Student: The target is a T9SS type A sorting domain-containing protein from Polaribacter.

Target sequence: MSTYTNVYADNKNNQIVISKNNDVEINNIALFNILGKKVILWNIKEQKSDYQLDIYKQLPTGVYIVKVNTDKGNINKKVLIE

Starting nanobody, numbered sequentially along the chain: QVQLVESGGGLVQAGGSLRLSCAVSGRLDETYAVGWFRQAPGKEREFVATIHWGRDYTLYADSVKGRFTISRDTAKNMVFLQMNSLKIEDTALYYCAVRNLGYPYRPDYPGGYIYWGQGTQVTVSS

Computed backbone of the complex, before any changes:
Amino acid sequence: MSTYTNVYADNKNNQIVISKNNDVEINNIALFNILGKKVILWNIKEQKSDYQLDIYKQLPTGVYIVKVNTDKGNINKKVLIE
Amino acid sequence: QVQLVESGGGLVQAGGSLRLSCAVSGRLDETYAVGWFRQAPGKEREFVATIHWGRDYTLYADSVKGRFTISRDTAKNMVFLQMNSLKIEDTALYYCAVRNLGYPYRPDYPGGYIYWGQGTQVTVSS
């Protein structure tokens, strides 16, 4: 995948973790269920190399899609939320 | 627009208990968390505790763990802080505040909180 963005679920801390290099700017991140419904939206005000995004809803265990909206296009990553 | 009104402060002897309330006007949903902060004269505002509106998640400052309990009643649109085993150093003006969880700030950072109450004074005497 892209060398400038890494995305995974940290189920121990109930977070989505994103790491990126300086060449990519993130506008927002959204979490979708497998039916394509947006269940969480995070808005980014400051550019950082790392984000720890709280999963602030009680979500069923399952596969979700993290959509990272960037200045270079969208990145979609499958994650398992437990 | 959300408004917050704290109550329940007062004078209490060391070792005693108080329960603070934060009445929230306006509608909160799962995107919000409520926090308690305190400020003693001449000191910076200090994080006390926070609770997510939509899930069973709380976080406490080390200085109050085991003594203070944050809770919420979503039907009444209220947040509470039960303060037990009070110490003289707990004397402060206590504020409740709201942050939007869709903006990833640390829960103990006051600058991430968008609505604040006017505070309720807690004074602990020996």
């Amino acid at each position: 995948m892209s060398t400038y963005t890494n995305v995974y679920a940290d189920n121990k801390n109930n977070q989505i973790v994103i790491s990126k290099n300086n060449d990519v700017e993130i506008n927002n991140i959204a979490l979708f269920n497998i039916l394509g419904k947006k269940v969480i939206l995070w808005n980014i005000k400051e550019q950082k190399s790392d984000y720890q995004l709280d999963i602030y809803k009680q979500l069923p265990t399952g596969v979700y899609i993290v959509k990272v909206n960037t200045d270079k296009g969208n990145i979609n990553k499958k994650v398992l939320i437990e | 627009q959300v408004q917050l009104v704290e109550s329940g402060g007062g004078l209490v002897q060391a070792g005693g208990s108080l329960r603070l309330s934060c009445a929230v006007s306006g509608r909160l949903d799962e995107t919000y968390a409520v926090g308690w902060f305190r400020q003693a004269p001449g000191k910076e505002r200090e994080f006390v505790a926070t609770i997510h509106w939509g899930r069973d998640y709380t976080l406490y400052a080390d200085s109050v763990k085991g003594r203070f309990t944050i809770s919420r009643d979503t039907a009444k649109n209220m947040v509470f802080l039960q303060m037990n085993s009070l110490k003289i150093e707990d004397t402060a003006l206590y504020y409740c505040a709201v942050r939007n969880l869709g903006y990833p700030y640390r829960p103990d950072y006051p600058g991430g909180y968008i609505y604040w109450g006017q505070g309720t004074q807690v004074t602990v005497s020996s």

Tutor: Every structure and effect on binding here is computed, not measured.

Student: True or false: with Y103T, the nanobody is predicted to bind less well than the starting design.

Tutor: True, it is expected to bind less well. Y103, in CDR3, lies against the target's N43 and K45. With threonine, no reliable bound arrangement emerges, perhaps because such a short side chain cannot replace the broad ring. The starting design remains the running best.

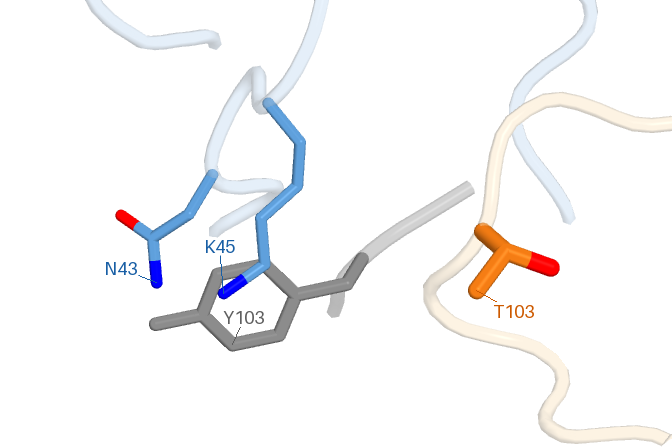
Y103T beside target N43 and K45, with the old side chain gray, the new one orange and target residues blue. The close-ups each come from a single predicted structure, whose polar contacts are dashed; only those that persist from model to model count as bonds in the text.

Student: Does the E30D variant enhance predicted binding?

Tutor: No, predicted binding is essentially unaltered. E30, in CDR1, rests against target K57 and forms a salt bridge with it. The shorter aspartate keeps the contact but loses the bridge, which suggests the charge pair contributes little. The substitution is not kept.

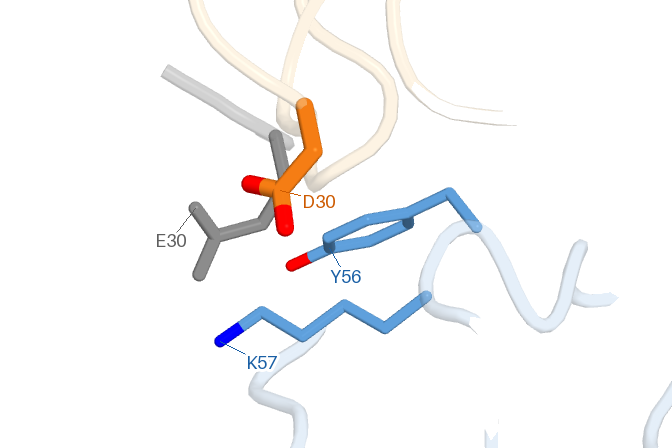
E30D near target Y56 and K57.

Student: Claim: the H52F variant is a better predicted binder than the running best. Agree or disagree?

Tutor: Agree, it is modelled to bind far better. H52, in CDR2, touches target Y56, while phenylalanine touches both Y56 and D54. A larger, nonpolar ring probably covers this surface more fully and costs less to pull out of water. This variant becomes the running best.

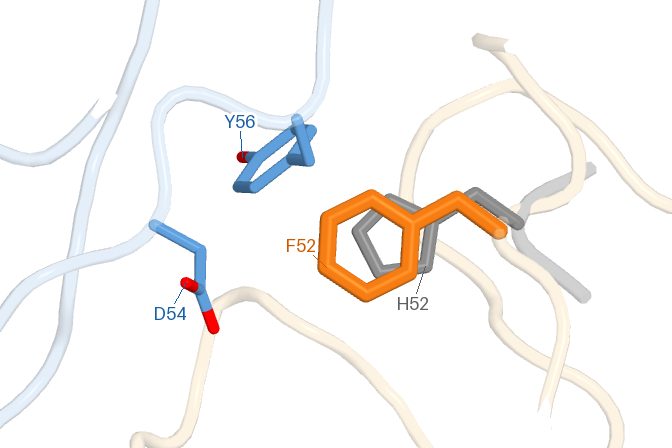
H52F with target D54 and Y56.

Student: Is predicted binding lost with R55Y and P104E together?

Tutor: Yes, it declines, so neither is kept. In CDR2, R55 contacts target N14, Y56 and K57 and hydrogen-bonds to the backbone of target I55. Tyrosine preserves these, adds a hydrogen bond to N14 and reaches Q58. The binder's Y57 also picks up target N13 and N14, and its R99 pairs with target D54.

In CDR3, P104 sits against target I44 and L53. Glutamate gives up L53, touches K45 and Y51, and bonds to the backbone of K45 and E46, but puts its negative charge near E46. Repulsion may outweigh the gains, though this variant cannot separate the two substitutions.

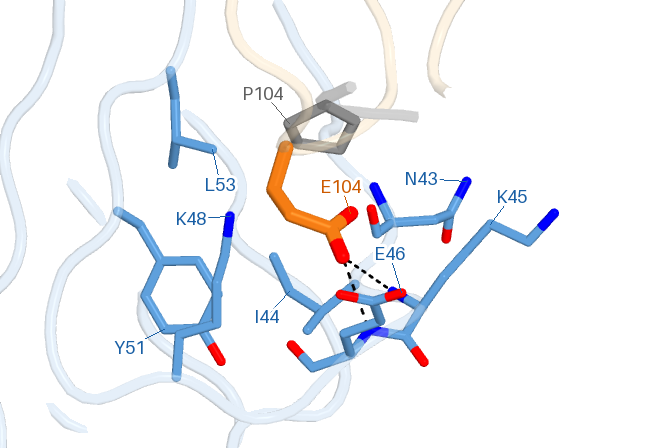
P104E among target I44, K45, E46, Y51 and L53.

Student: Does combining R55W with L101M help or hurt in the predictions?

Tutor: It hurts badly, and both are dropped. Tryptophan at 55 contacts target N14, K57 and Q58, but loses Y56 and the bond to I55's backbone. In CDR3, methionine at 101 keeps leucine's contact with target Y56 and adds D54. New contacts elsewhere, including a salt bridge from the binder's R99 to D54, do not rescue it. The losses at 55 are a plausible cause, but methionine may share the blame.

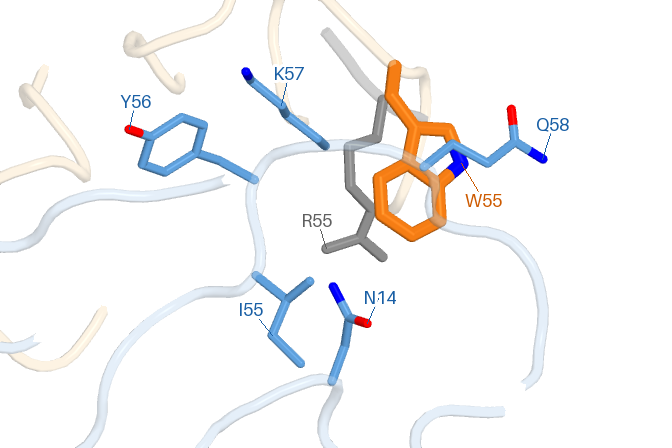
R55W with target N14, I55, Y56, K57 and Q58.

Student: True or false: with E30D and G102S, the nanobody is predicted to bind less well than the running best.

Tutor: False, it is expected to bind better, and both substitutions join the running best. D30 again touches target K57 without a salt bridge. In CDR3, G102 makes a backbone-to-backbone hydrogen bond with target N43; serine keeps it and adds a contact with target Y56. Since E30D alone made little difference earlier, serine is the likelier source of the gain, though it is not tested alone.

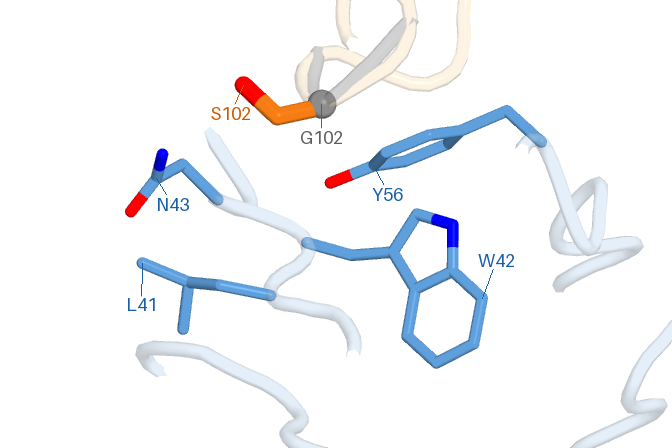
G102S beside target L41, W42, N43 and Y56.

Student: Does the variant with S102D and P104V enhance predicted binding?

Tutor: No, it reduces it sharply, so the running best stands. S102 engages target N43 and Y56, and P104 engages I44 and L53, but the variant has no dependable pose to compare. Adding a charge or removing proline's restraint on the loop could each be responsible.

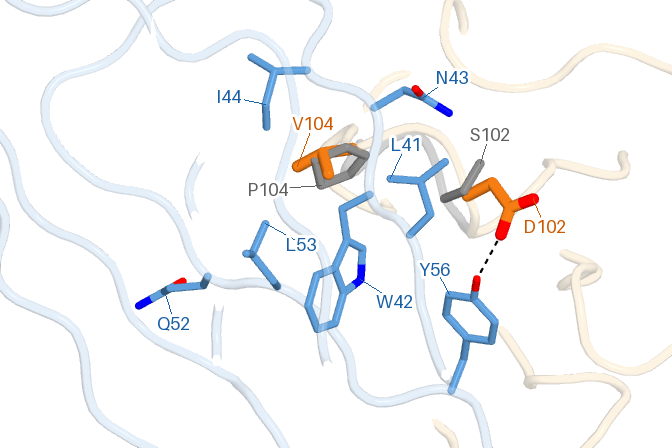
S102D and P104V near target N43, I44, L53 and Y56.

Student: Claim: the R55A variant is a better predicted binder than the running best. Agree or disagree?

Tutor: Disagree, it is modelled to bind far worse and is discarded. Alanine touches only target Q58, giving up arginine's contacts with N14, Y56 and K57 and its bond to I55's backbone. This position appears to need reach, and a methyl group offers little.

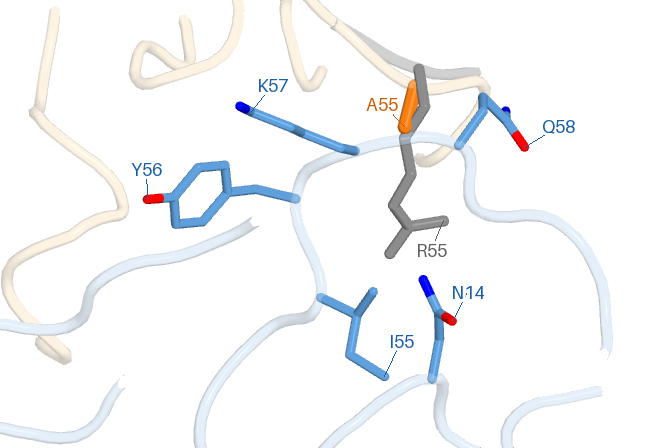
R55A with target N14, I55, Y56, K57 and Q58.

Student: Is predicted binding lost with S102D alone?

Tutor: Yes, it falls steeply, and serine stays. The backbone bond to target N43 survives, while packing against target Y56 gives way to a hydrogen bond with it. That bond may not repay the cost of partly burying a carboxylate. Aspartate could therefore account for much of the earlier loss with P104V.

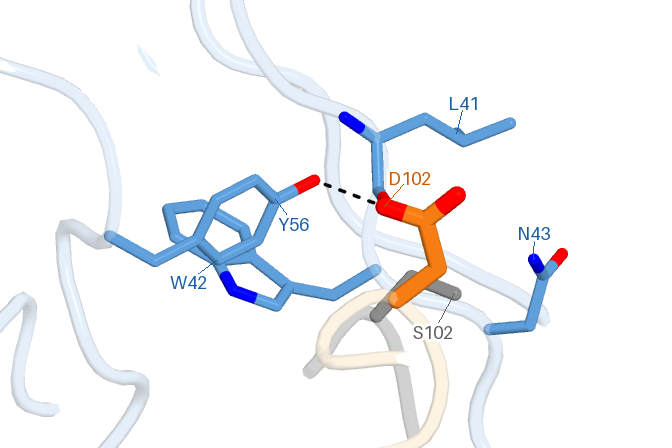
S102D beside target L41, W42, N43 and Y56.

Student: Does Y103D help or hurt in the predictions?

Tutor: It hurts, so tyrosine stays. Aspartate still touches target K45, but forms no salt bridge and loses N43. The binder's P104 also slips off target I44, and its R55 off target K57. Together with the threonine result, this suggests the ring helps seat the loop.

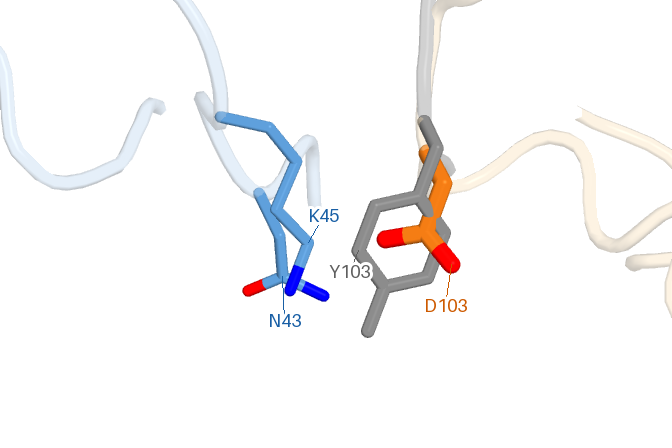
Y103D with target N43 and K45.

Student: True or false: with S102Y, the nanobody is predicted to bind less well than the running best.

Tutor: True, its expected binding is far weaker, and it is not kept. Tyrosine retains the backbone bond to target N43 and lies against L41, W42 and N43, but leaves Y56. In CDR2, R55 trades packing on target N14 for a hydrogen bond, and the binder's Y57 gains target N13 and N14. A rigid ring may fit at 102 only by disturbing the arrangement around Y56.

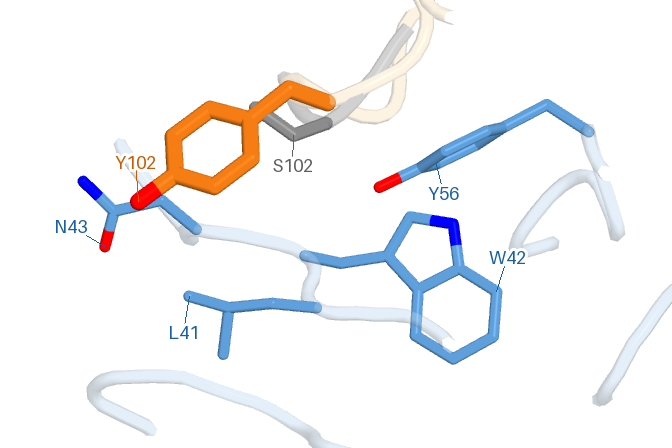
S102Y among target L41, W42, N43 and Y56.

Student: Does the variant with R99H and L101Y enhance predicted binding?

Tutor: No, it greatly reduces it, and both are dropped. In CDR3, R99 only grazes target D54, while L101 rests on target Y56. The variant yields no trustworthy pose. Losing a positive charge near D54 or crowding Y56 might explain it, but neither is isolated.

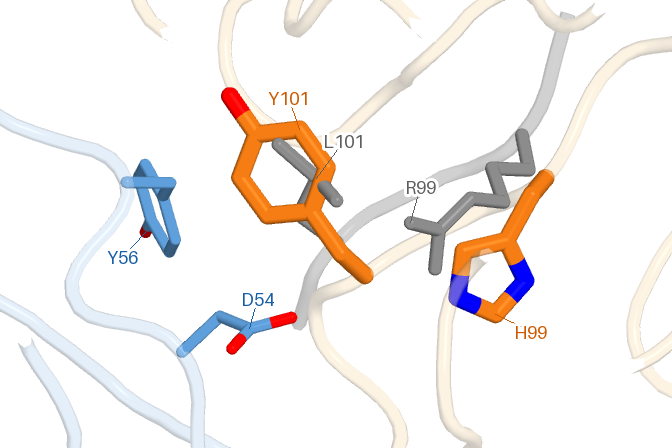
R99H and L101Y near target D54 and Y56.

Student: Claim: the L101T variant is a better predicted binder than the running best. Agree or disagree?

Tutor: Disagree, it is modelled to bind far worse, with no convincing placement on the target. Threonine is shorter and more polar than leucine, so it probably cannot supply the same hydrophobic surface against target Y56. Leucine stays.

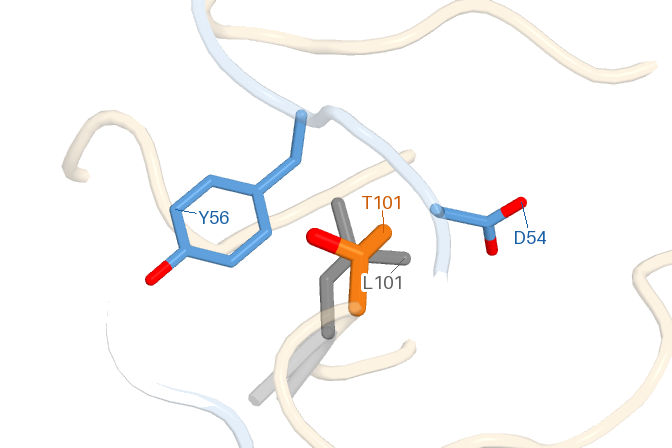
L101T near target D54 and Y56.

Student: Is predicted binding lost with T31L?

Tutor: Yes, it declines, and threonine stays. This CDR1 position touches target Y56 with either side chain, so the contacts do not explain the loss. Extra hydrophobic bulk near Y56 is evidently no guarantee of a gain.

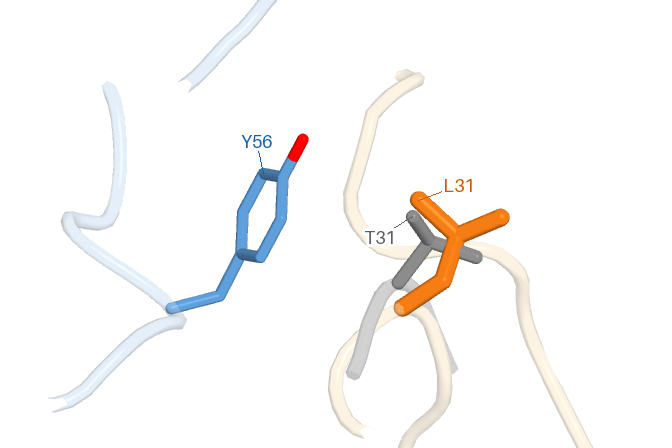
T31L against target Y56.

Student: Does combining L101N with Y103H help or hurt in the predictions?

Tutor: It hurts considerably, and neither is kept. Asparagine still meets target Y56, but with a polar amide in place of leucine's hydrocarbon. Histidine only brushes target N43 and K45, where tyrosine lay firmly. The binder's R55 gains a hydrogen bond to target N14 and a contact with Q58, yet this does not compensate. Either substitution, or both, could be at fault.

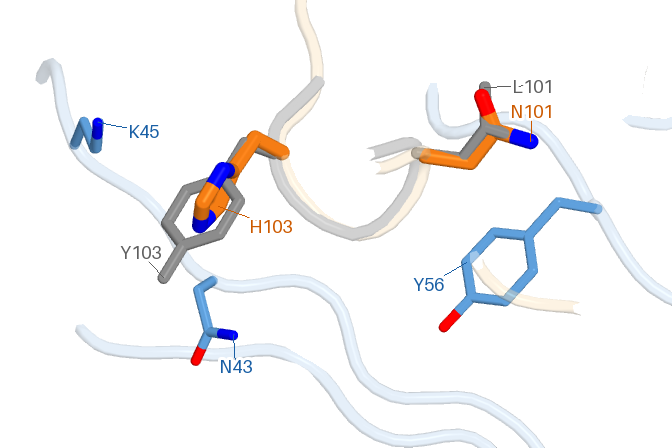
L101N and Y103H with target N43, K45 and Y56.

Student: True or false: with R55W alone, the nanobody is predicted to bind less well than the running best.

Tutor: True, it is expected to bind less well, so arginine stays. Tryptophan again contacts target N14, K57 and Q58 while losing Y56 and the I55 backbone bond. The binder's Y57 gains target N14 and its L101 gains D54, but the result is still a loss. Alanine forfeits Y56 and I55 too, which suggests those interactions matter more than bulk.

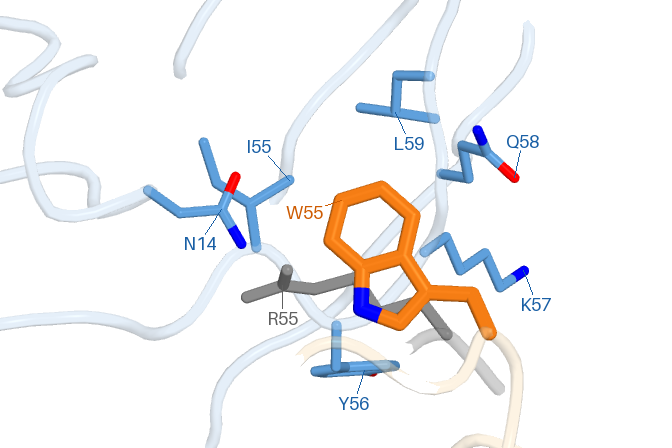
R55W beside target N14, I55, Y56, K57 and Q58.

Student: Does the R55Y variant enhance predicted binding?

Tutor: Yes, it enhances it and becomes the running best. Tyrosine keeps the bond to target I55's backbone and the contacts with Y56 and K57, while adding a hydrogen bond to N14 and reaching Q58. The binder's Y57 now bonds to target N13's backbone and rests on N14, and its L101 reaches target D54. A ring tipped with a hydroxyl seems to suit this partly polar patch. That points to P104E as the liability in the earlier pair, although the background differed.

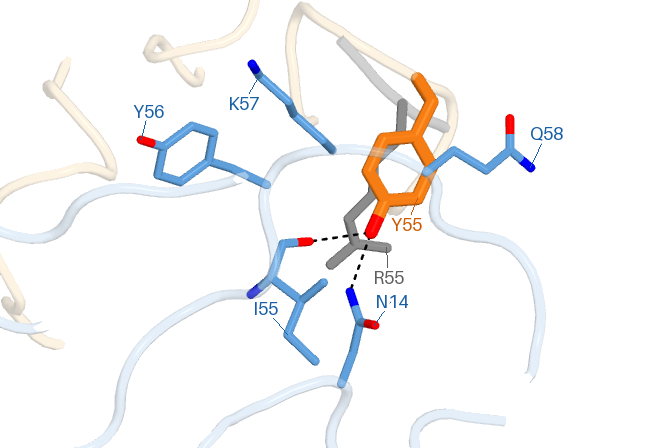
R55Y with target N14, I55, Y56, K57 and Q58.

Student: Claim: the Y105H variant is a better predicted binder than the running best. Agree or disagree?

Tutor: Disagree, it comes out about equal and is not adopted. Y105, in CDR3, makes only glancing contact with target D54, and histidine has no consistent partner, though the neighbouring P104 gains target W42. Position 105 seems peripheral.

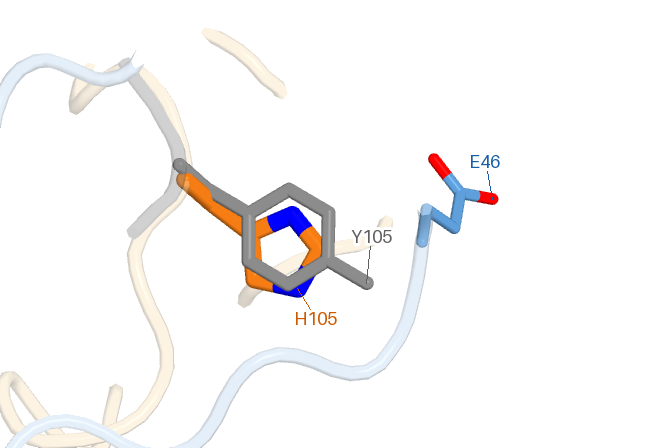
Y105H with target E46.

Student: Is predicted binding lost with S102R?

Tutor: No, it is preserved, but without a clear gain serine stays. Arginine keeps both the backbone bond to target N43 and the contact with Y56. Size alone therefore cannot explain tyrosine's loss here. A flexible chain can probably lie along Y56 while leaving its charge exposed to water.

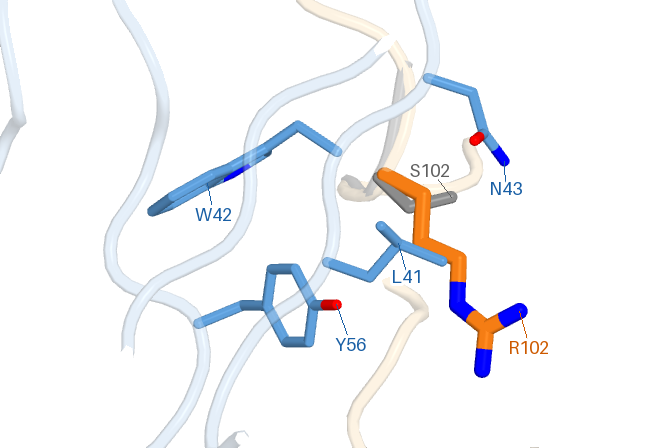
S102R beside target L41, W42, N43 and Y56.

Student: Which design is best overall?

Tutor: The one carrying E30D, H52F, R55Y and G102S. It is predicted to bind far better than the starting nanobody, with a confidently modelled interface.

Final sequence: QVQLVESGGGLVQAGGSLRLSCAVSGRLDDTYAVGWFRQAPGKEREFVATIFWGYDYTLYADSVKGRFTISRDTAKNMVFLQMNSLKIEDTALYYCAVRNLSYPYRPDYPGGYIYWGQGTQVTVSS

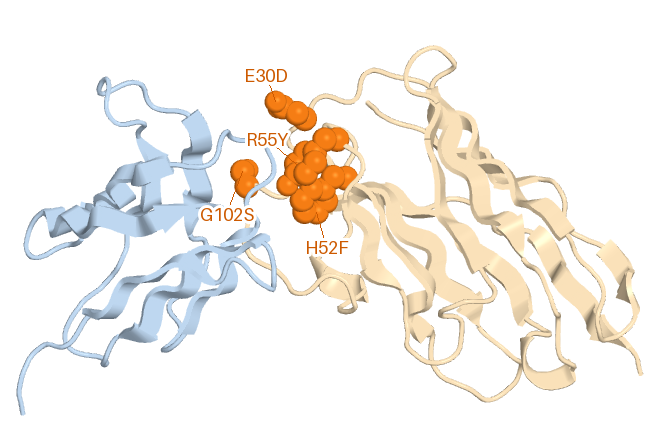
The final complex, with the target pale blue, the binder pale orange and side chains that differ from the start as orange spheres.

Student: What does this target want from a binder?

Tutor: The predictions favor surrounding target Y56 with the binder's T31, F52, Y55, L101 and S102. Phenylalanine at 52 gives the largest gain, and both it and leucine at 101 also cover target D54, which pairs with the binder's R99. Position 55 does best with a side chain that touches Y56 and bonds to target I55's backbone: arginine serves, and tyrosine does better.

Along the target strand containing N43, they favor a backbone hydrogen bond from position 102, with serine or arginine there also touching Y56. Tyrosine at 103 covers target N43 and K45, and proline at 104 meets I44 and L53. Positions 30 and 105 tolerate the changes tried.

They disfavor alanine or tryptophan at 55, leucine at 31, a small polar residue at 101 or 103, aspartate or tyrosine at 102, and probably a negative charge at 104 near target E46. New contacts rarely seem to repay a weakened hold on Y56.